Biochemist: The target is a RelE/ParE family toxin of a type II toxin-antitoxin system, from Micromonosporaceae, possibly one domain of it. The binder is a nanobody.
Target sequence: MTKEWQFYEAPGGGSPVQKAIGKYQLTTAELARLYVVMNRVAEGRTRPGDVKALRDGVLEVRVRIGSRNFRLAYAELDGGLVLLGLHFFHKQRQVEDRHIDTAADRLKDWLSRHGA
Starting nanobody: QVQLQESGGGLVQPGGSLRLSCAASGFTSRYIFLRWYRQAPGEEREFVAFIDMFGVYTNYADSVKGRFTISRDNGKNTLYLQMNSLKPEDTAVYFCVAEDGNKRDSWGQGTQVTVSS

In silico complex, binder last:
């Protein structure tokens, strides 16, 4: 069964993941690379290195695009049928706690507003 | 299994506005690009507008630039086309199209737009 990607929206509206993707100025070809990995996750066809579990219910999709390593932090909801995208960022050396904290805070906010 | 349903077409006078909607059902995260095409009677289908999954990149046919705006609802697979300053030459059946990364296109049934005095 294919899982569904959804994306965190701030209380006032707005899509932090969409804004971050625009900030990094990915080309359409680069964005398609991200979608390929996301689709493997949604279809349960992950390859080694596609995903890593972090903390506080946060996982990450991992993708290398050119010389840059990107991460899409997410959570599994609704018994694993929903993949909630929380935070998109460029990894420099190792994942900094501030990125995991940002994703965890967004997850808490989302759950407080959507009855989970 | 994804099905696309257009709505919002109709009859409008020149200079008027319409907003088309396209709702997707049977969700997959495979669709990378969403497009609007149109087809007038006796003509081939013509590209109108394009948007990516996140709404970061858009593109338009020259004939509609500045008049039409493609958009999508965040967190949903719903595609919109806002059509302003409509002209008789915009008369056509409008189709939404979803493309995935595996060369698979899904087409809606189309909605008629008629611009006439």
């Amino acid at each position: 069964m294919t899982k569904e990607w959804q994306f965190y929206e701030a209380p006032g509206g707005g899509s932090p993941v969409q804004k971050a993707i625009g900030k990094y100025q990915l080309t359409t070809a680069e964005l398609a690379r991200l979608y390929v990995v996301m689709n493997r996750v949604a279809e349960g066809r992950t390859r080694p290195g596609d995903v890593k579990a972090l903390r506080d219910g946060v996982l990450e999709v991992r993708v290398r695009i050119g010389s840059r390593n990107f991460r899409l932090a997410y959570a599994e909801l609704d018994g694993g049928l929903v993949l909630l995208g929380l935070h998109f960022f460029h990894k420099q050396r190792q994942v900094e706690d501030r990125h995991i904290d940002t994703a965890a805070d967004r997850l808490k906010d989302w759950l407080s507003r959507h009855g989970a | 299994q994804v099905q696309l349903q257009e709505s919002g077409g109709g009859l409008v006078q020149p200079g008027g506005s319409l907003r088309l909607s396209c709702a997707a059902s049977g969700f997959t995260s495979r669709y990378i690009f969403l497009r609007w095409y149109r087809q007038a009677p006796g003509e081939e289908r013509e590209f109108v507008a394009f948007i990516d999954m996140f709404g970061v990149y858009t593109n338009y046919a020259d004939s509609v630039k500045g008049r039409f705006t493609i958009s999508r609802d965040n967190g949903k697979n719903t595609l919109y086309l806002q059509m302003n300053s409509l002209k008789p030459e915009d008369t056509a059946v409008y189709f939404c199209v979803a493309e995935d990364g595996n060369k698979r296109d899904s087409w809606g049934q189309g909605t008629q737009v008629t611009v006439s005095s």
All structures and binding outcomes here are computed by a model, not measured. Residues are numbered straight along each chain. The first variant has lysine in place of Arg30, in CDR1, and glycine in place of Lys103, in CDR3. How would binding to the target shift?

Structural biologist: It would probably strengthen, by a wide margin. The model finds no trustworthy docking for the starting design, so there are no earlier contacts to compare. In the new pose, Lys30 only grazes the target's helical Asn39 and Glu43, and Gly103 makes no lasting contact. That doesn't explain so large a gain, and the two edits can't be separated. Both are kept: the template now carries Lys30 and Gly103.

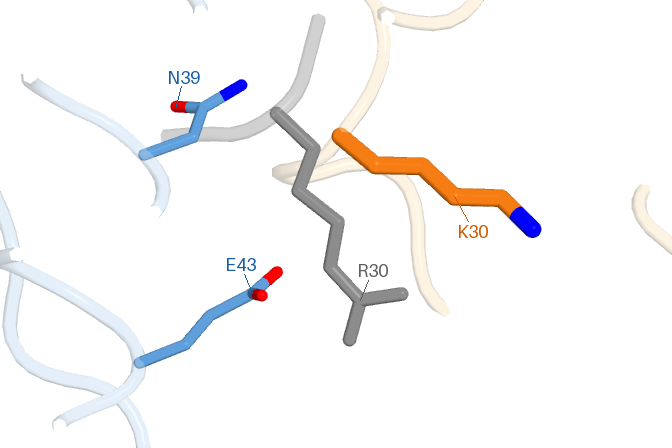
Lysine in place of Arg30, with the old side chain in gray, the new one in orange and target residues Asn39 and Glu43 in blue. Only one of the repeated predictions is pictured each time, with dashes for its possible hydrogen bonds; the text follows the consensus of the predictions, so the two can differ.

Biochemist: On that template, take arginine in place of Lys30 and arginine in place of Tyr57, in CDR2. Could this pair cost the binder some of its grip?

Structural biologist: Yes, the predicted grip loosens severely. In the template, the Tyr57 side chain hydrogen-bonds to the backbone of the target's Ile21, Gln25 and Leu26, and packs against those residues plus Gly22 and Leu31. The variant has no reliable pose. Arginine lacks tyrosine's aromatic ring, so lost packing may contribute, but either edit could be at fault. The template stands.

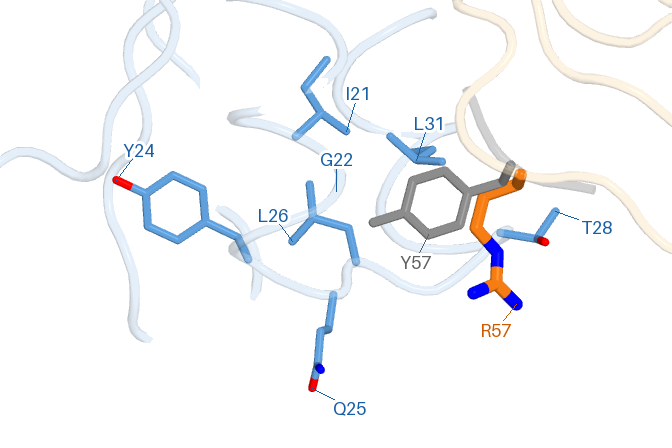
Arginine in place of Tyr57, near target residues Ile21, Gln25, Leu26 and Leu31.

Biochemist: Now proline in place of Ser29, in CDR1, and lysine in place of Tyr57. Does this variant bind the target less or more avidly than the running best?

Structural biologist: Far less avidly, by prediction. Ser29 only brushes the target's Thr2, Asn39 and Glu43, whereas Tyr57 has the rich set of contacts just described. The model can't place the variant with confidence. Lysine, too, has no aromatic ring to replace tyrosine's, though proline may be just as much to blame. The template is unchanged.

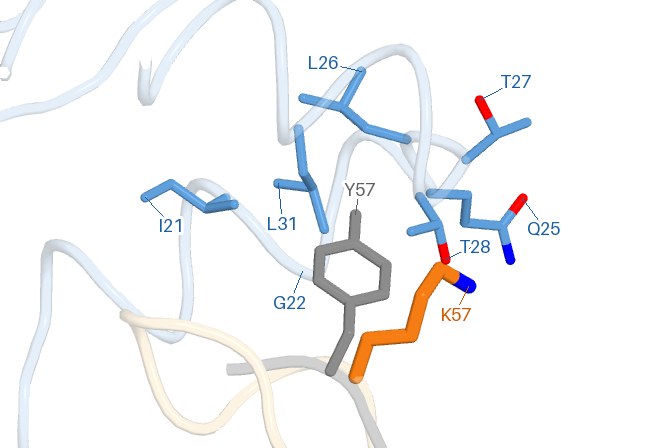
Lysine in place of Tyr57, near target residues Ile21, Gln25, Leu26 and Leu31.

Biochemist: What happens to affinity when isoleucine takes the place of Val56, in CDR2, and asparagine that of Gly101, in CDR3?

Structural biologist: Predicted affinity falls. Ile56 still packs on the target's Gln18 and Ile21, as valine does. Asn101 gains a hydrogen bond to Asn39, where glycine merely grazed Val36. Phe50 also picks up Thr28 and Met53 picks up Asn39, while Tyr57 loses its packing on Leu26. On balance the contacts look no poorer, so they don't explain the drop. Neither edit is kept.

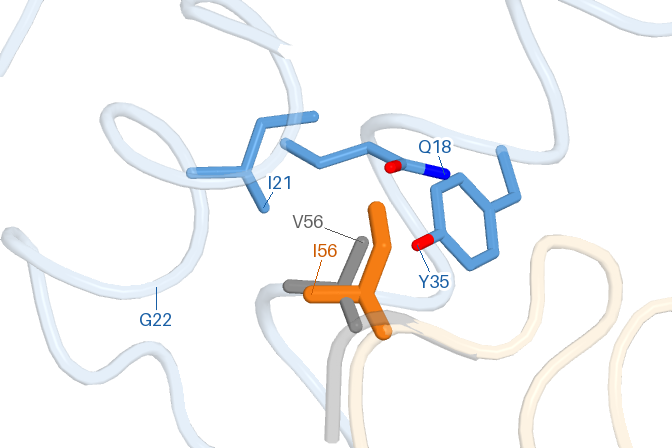
Isoleucine in place of Val56, near target residues Gln18, Ile21, Gly22 and Tyr35.

Biochemist: Next, tyrosine in place of Phe33, in CDR1, and phenylalanine in place of Tyr57. How would binding shift?

Structural biologist: It would likely weaken a great deal. Phe33 packs on the target's Thr28, Leu31 and Ala32, a largely greasy stretch of helix, and Tyr57 has its hydrogen bonds to the backbone. The variant yields no dependable pose. Phenylalanine has no hydroxyl, so it can't make those side-chain hydrogen bonds, which may be part of the reason. The change at position 33 could matter equally. The template remains.

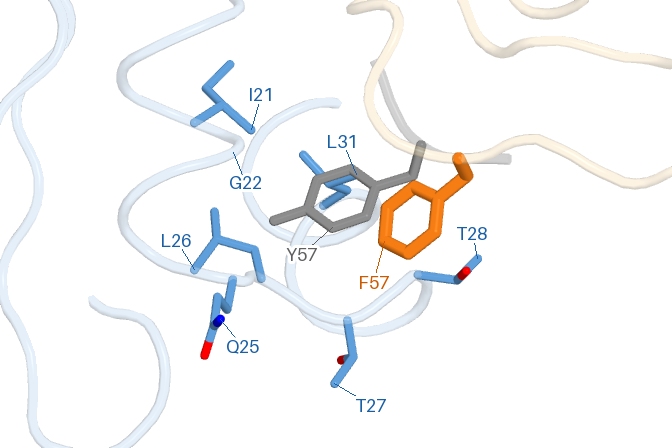
Phenylalanine in place of Tyr57, near target residues Ile21, Gln25, Leu26 and Leu31.

Biochemist: Could leucine in place of Ile32 and glutamine in place of Phe33, neighbors in CDR1, cost the binder some of its grip?

Structural biologist: Yes, the modelled grip loosens drastically. Ile32 packs on the target's Ala32 and Tyr35, beside the patch that Phe33 covers. With both changed, no convincing pose emerges. Glutamine is polar and a poor stand-in for phenylalanine against greasy residues, so I suspect it does harm, but the leucine isn't cleared. Neither edit goes forward.

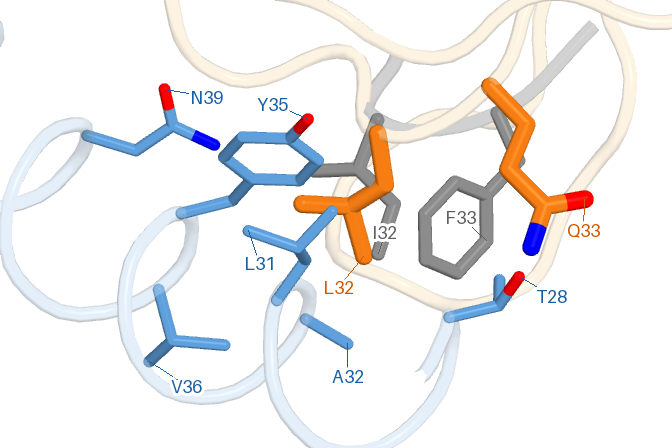
Leucine in place of Ile32 and glutamine in place of Phe33, near target residues Leu31, Ala32 and Tyr35.

Biochemist: Then phenylalanine in place of Tyr31, in CDR1, with lysine in place of Tyr57. Less or more avid than the running best?

Structural biologist: Much less avid, the model predicts. Tyr31 has no steady contact with the target, so the visible loss is at Tyr57, whose hydrogen bonds and packing vanish along with any credible pose. That points toward position 57, without proving it. The template holds.

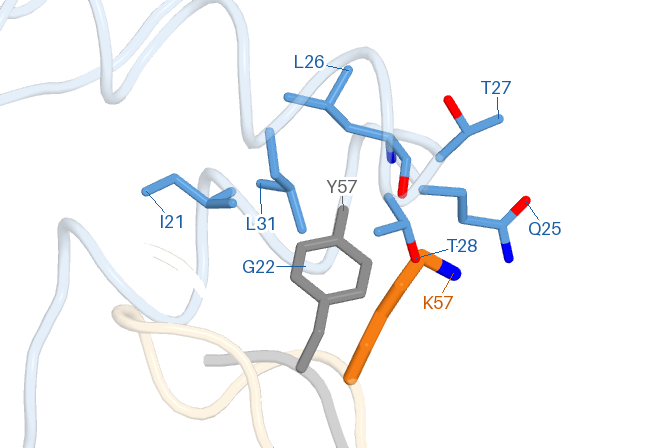
Lysine in place of Tyr57, near target residues Ile21, Gln25, Leu26 and Leu31.

Biochemist: What happens to affinity when serine replaces Phe27 and asparagine replaces Ser29, both in CDR1?

Structural biologist: Predicted affinity falls steeply, and the nanobody settles differently on the target. Asn29 gains a side-chain hydrogen bond to the backbone of Trp5, and its own backbone bonds to Tyr35 and Asn39. Ser27 just brushes Glu4. Phe54 picks up Ile21, Leu31 and Leu34. Against that, Phe33 loses Leu31 and Ala32, and Asp52 loses its hydrogen bond to Tyr35. Those losses may outweigh the new bonds. The template is kept.

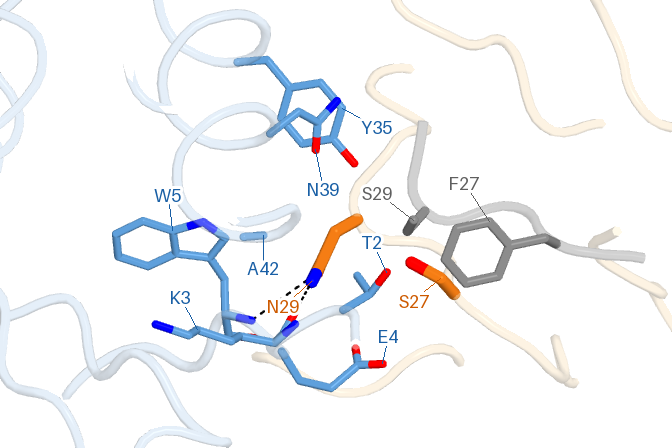
Serine in place of Phe27 and asparagine in place of Ser29, near target residues Glu4, Trp5, Tyr35 and Asn39.

Biochemist: Methionine in place of Ile32 and valine in place of Phe54, in CDR2: how would binding shift?

Structural biologist: It would likely weaken. Met32 keeps Ala32 and Tyr35 and adds Val36. Phe54 had packed on the target's Trp5, Phe7, Tyr35 and Met38; Val54 loses Trp5 and Met38 but reaches Gln18 and Ile21. The pose moves, and Phe33 loses Leu31 while Tyr57 loses its bond to Ile21. Valine is smaller than phenylalanine and not aromatic, so it may fill this site less well. The template stays put.

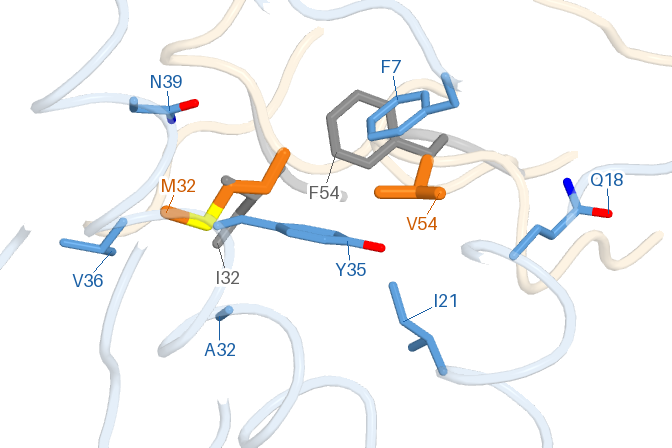
Methionine in place of Ile32 and valine in place of Phe54, near target residues Phe7, Ile21, Tyr35 and Val36.

Biochemist: Now arginine in place of Met53, in CDR2, and lysine in place of Tyr57. Could that cost the binder some of its grip?

Structural biologist: No, the predicted grip tightens. Met53 packs on the target's Tyr35; Arg53 instead hydrogen-bonds to Asn39. Lys57 keeps only the packing on Leu31, so tyrosine's many contacts are evidently not essential. Elsewhere, the backbones of Lys30 and Gly55 bond to Asn39 and Gln18, and Phe50 packs on Thr28. A polar side chain beside Asn39 may help, though the pair arrived together. Both edits join the template, which now has Lys30, Arg53, Lys57 and Gly103.

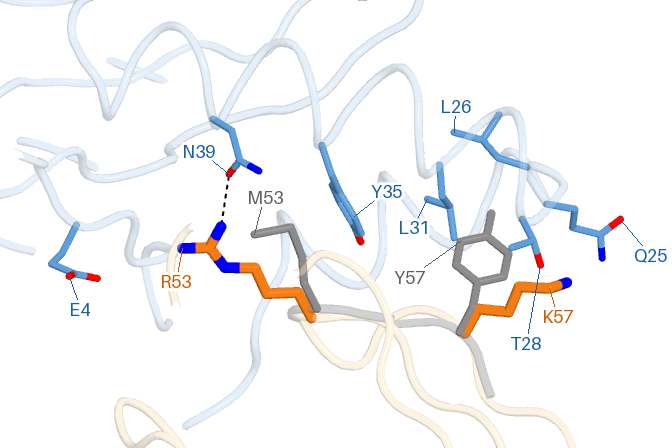
Arginine in place of Met53 and lysine in place of Tyr57, near target residues Leu26, Leu31, Tyr35 and Asn39.

Biochemist: On the new template, try tryptophan in place of Asp52 and tyrosine in place of Val56, both in CDR2. Less or more avid?

Structural biologist: Far less avid, by prediction. Asp52 packs on the target's Leu31 and Tyr35 and hydrogen-bonds to Tyr35, while Val56 sits on Gln18 and Ile21. No sound pose survives. Both new side chains are much bulkier, so crowding is a plausible cause, with no way to say at which position. The edits are dropped.

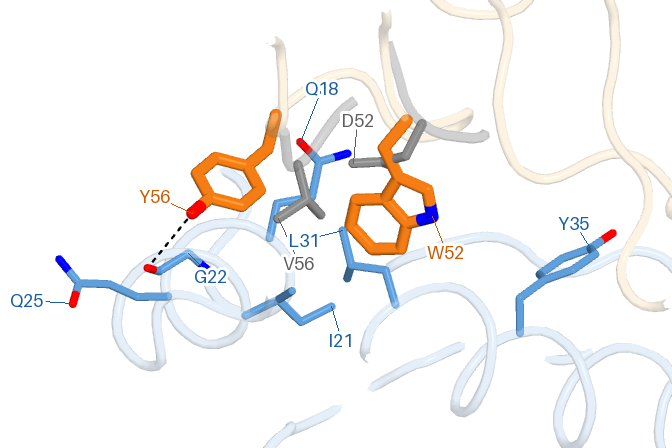
Tryptophan in place of Asp52 and tyrosine in place of Val56, near target residues Gln18, Ile21, Leu31 and Tyr35.

Biochemist: What happens to affinity with valine in place of Phe33 and leucine in place of Val56?

Structural biologist: Predicted affinity drops heavily. Val33 has no steady contact with the target, where Phe33 covered Thr28, Leu31 and Ala32. Leu56 spreads onto Phe7, Val17, Ile21 and Tyr35 in a shifted pose, and Lys57 gains a bond to the backbone of Leu26. But Ile32 loses Ala32 and Tyr35, and Lys30 its backbone bond to Asn39. Valine may simply be too small at position 33. The template survives.

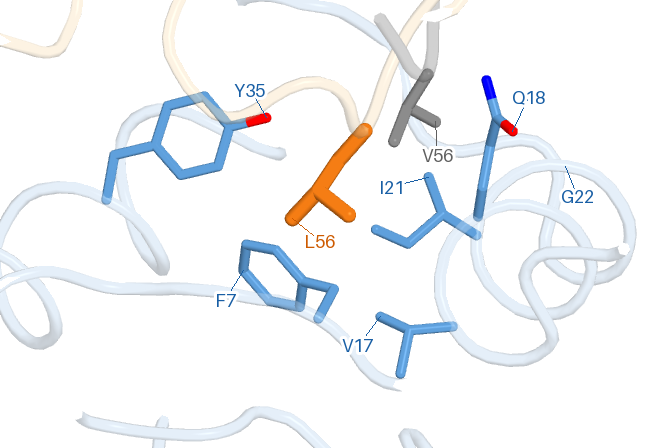
Leucine in place of Val56, near target residues Phe7, Val17, Ile21 and Tyr35.

Biochemist: And leucine in place of Phe33, with tyrosine in place of Asp52?

Structural biologist: Binding would probably weaken, again by a large amount. The pose is no longer trustworthy, so the packing of Phe33 and the bond from Asp52 to the target's Tyr35 are both lost from view. Leucine is greasy but not aromatic, and tyrosine lacks aspartate's charge. Either difference could matter. The template is untouched.

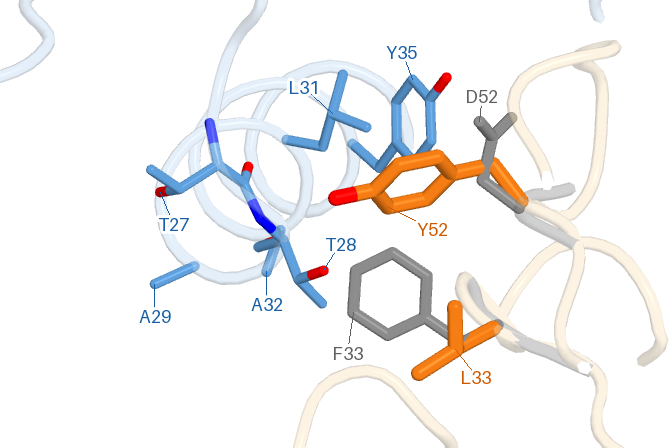
Leucine in place of Phe33 and tyrosine in place of Asp52, laid onto the earlier design's pose, near target residues Thr28, Leu31, Ala32 and Tyr35.

Biochemist: Could tyrosine in place of Phe54 and leucine in place of Lys57 loosen the grip?

Structural biologist: Yes, very markedly in the model. Phe54 packs on the target's Trp5, Phe7, Tyr35 and Met38, and Lys57 on Leu31; the variant has no pose worth trusting. Tyrosine adds a polar hydroxyl that may sit badly in such greasy surroundings, but the loss of Lys57 could also count. Neither edit is adopted.

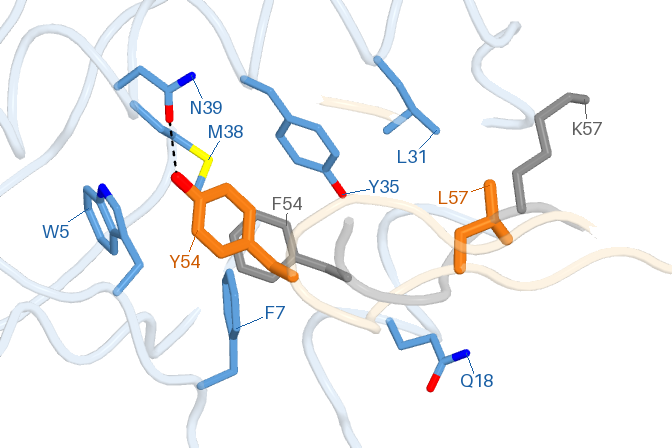
Tyrosine in place of Phe54 and leucine in place of Lys57, near target residues Trp5, Phe7, Leu31 and Tyr35.

Biochemist: Arginine in place of Lys30 and lysine in place of Arg53 swap one positive side chain for another at each site. Is the variant less or more avid?

Structural biologist: About equally avid, by prediction. Lys53 still hydrogen-bonds to the target's Asn39 and also packs on Tyr35. Arg30 only grazes Asn39 and Glu43, where Lys30 had a backbone bond and packing. Keeping the charge at both positions probably explains the small effect. With no gain, the template keeps Lys30 and Arg53.

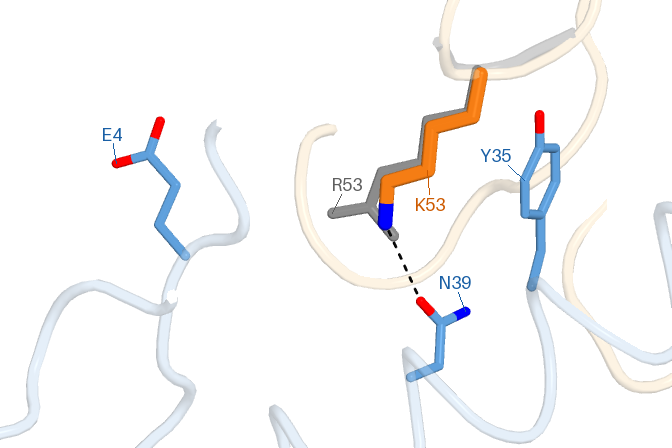
Lysine in place of Arg53, near target residues Glu4, Tyr35 and Asn39.

Biochemist: What becomes of affinity with serine in place of Val56 and alanine in place of Gly101?

Structural biologist: Predicted affinity falls sharply. Ser56 still packs on the target's Ile21 and gains a side-chain hydrogen bond to the backbone of Gln18. Ala101 grazes Asn39 as well as Val36. Serine is less greasy than valine, which may hurt beside Ile21, but the contacts hardly account for so big a fall. The template carries on.

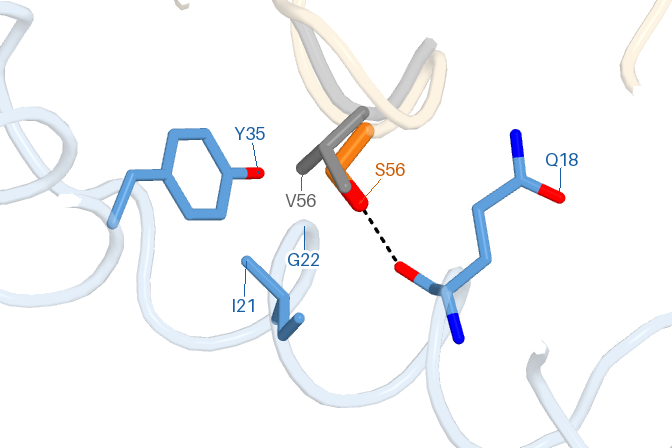
Serine in place of Val56, near target residues Gln18, Ile21, Gly22 and Tyr35.

Biochemist: How would binding shift with glycine in place of Ser29 and serine in place of Asp52?

Structural biologist: It would likely weaken dramatically, with no firm pose left. Ser29 makes only light contact, while Asp52 packs on the target's Leu31 and Tyr35 and hydrogen-bonds to Tyr35. Serine is smaller and uncharged, so it may not replace aspartate, though glycine's effect is not isolated. The template stays the same.

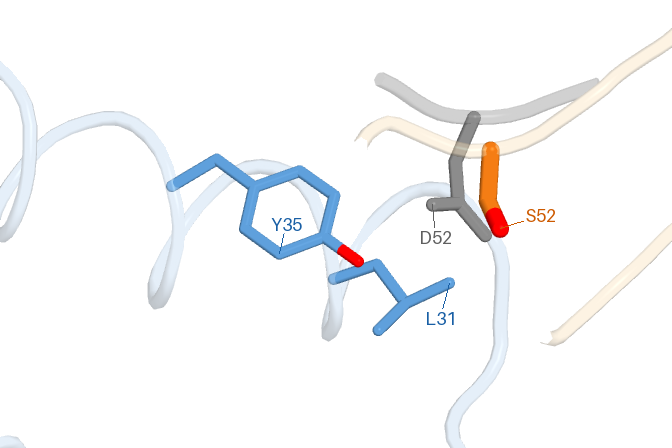
Serine in place of Asp52, laid onto the earlier design's pose, near target residues Leu31 and Tyr35.

Biochemist: Could leucine in place of Phe33 and glutamate in place of Gly55, in CDR2, cost some grip?

Structural biologist: Yes, a great deal of it, the model says. Leu33 holds on to Thr28 but loses the target's Leu31 and Ala32. Glu55 merely skims Gln18, where Gly55 made a backbone hydrogen bond. Leucine's smaller, non-aromatic side chain may cover the patch less fully, and the lost bond may add to the harm. Both edits are rejected.

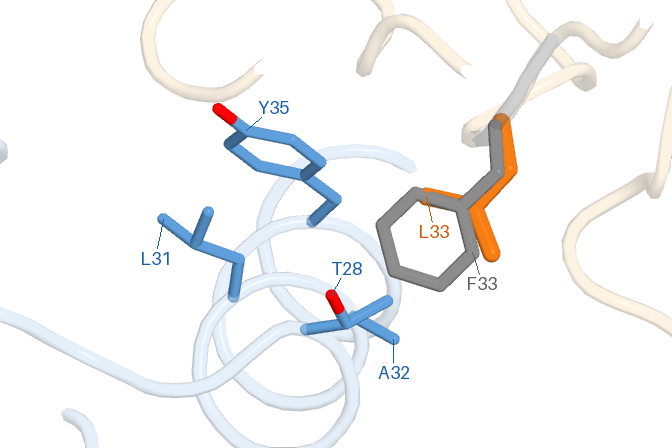
Leucine in place of Phe33, near target residues Thr28, Leu31, Ala32 and Tyr35.

Biochemist: Arginine in place of Lys30 once more, now with isoleucine in place of Tyr31. Less or more avid than the running best?

Structural biologist: More avid, by prediction. Arg30 keeps the backbone bond to the target's Asn39 and the packing on Glu43, and adds a salt bridge with Glu43. Ile31, like the tyrosine before it, has no steady contact. The opposite charges of Arg30 and Glu43 may account for the gain, but isoleucine's share is unknown. Both edits enter the template.

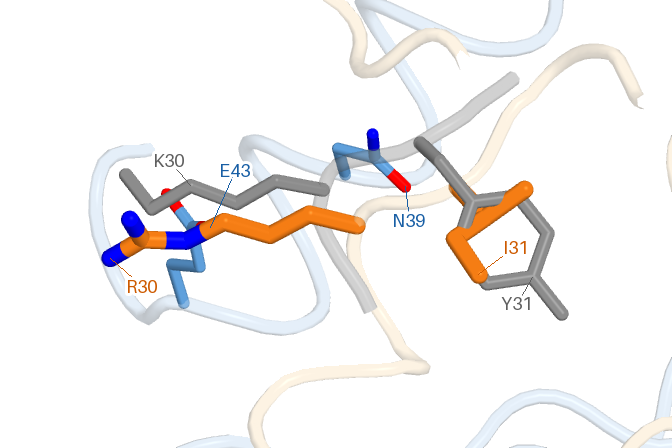
Arginine in place of Lys30 and isoleucine in place of Tyr31, near target residues Asn39 and Glu43.

Biochemist: Which design comes out best overall, and what does it carry?

Structural biologist: This last variant. Position 30 is back to its original arginine, so it differs from the start by Ile31, Arg53, Lys57 and Gly103. Its predicted binding is far stronger than the start's, and its pose is now confident.
Final nanobody: QVQLQESGGGLVQPGGSLRLSCAASGFTSRIIFLRWYRQAPGEEREFVAFIDRFGVKTNYADSVKGRFTISRDNGKNTLYLQMNSLKPEDTAVYFCVAEDGNGRDSWGQGTQVTVSS

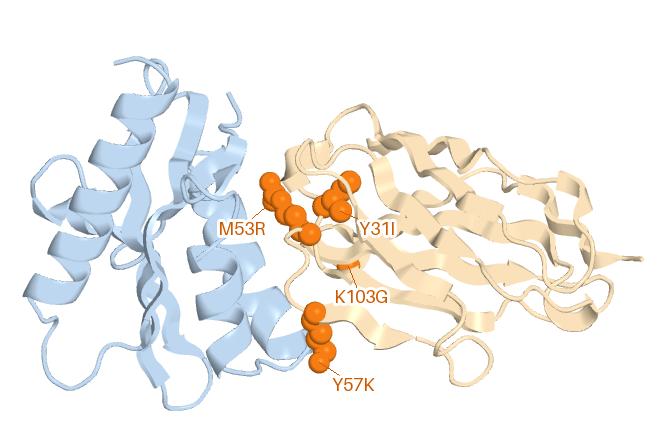
The whole final complex, with the target in pale blue, the nanobody in pale orange and the side chains that differ from the start as orange spheres.

Biochemist: So what does this target want from a binder?

Structural biologist: The predictions favor a greasy, aromatic center with positive charge around it. Phe33 packs on the target's Thr28, Leu31, Ala32 and Tyr35, and every variant with tyrosine, glutamine, valine or leucine there fared far worse. Phe54 covers Phe7, Tyr35 and Met38; valine and tyrosine both came with losses. Ile32 belongs to the same greasy surface, and leucine or methionine brought no gain. These edits always had partners, so the evidence is consistent rather than conclusive.

Asp52 seems best left as aspartate, bonded to Tyr35: tryptophan, tyrosine and serine all accompanied large losses. Val56, against Ile21, favors a compact greasy side chain, since isoleucine, leucine, tyrosine and serine all came with weaker predictions. Gly55 offers a backbone bond to Gln18, and glutamate there looks unwise.

At the edge, positive side chains suit positions 30 and 53, near Glu43 and Asn39. Lysine and arginine both serve, with arginine at 30 in the best design. Framework Lys76, never varied, forms a salt bridge with Glu4. Position 57 depends on its company: lysine failed beside two other edits but succeeded alongside Arg53.

Avoid changing Ser29 casually, too. Proline, asparagine and glycine all appeared in much weaker variants, although serine's own contacts are too light to say why. Gly103 came in with the first large gain, and restoring Arg30 later did no harm, so losing Lys103 may have driven much of that gain. Only a variant with that single edit could settle it.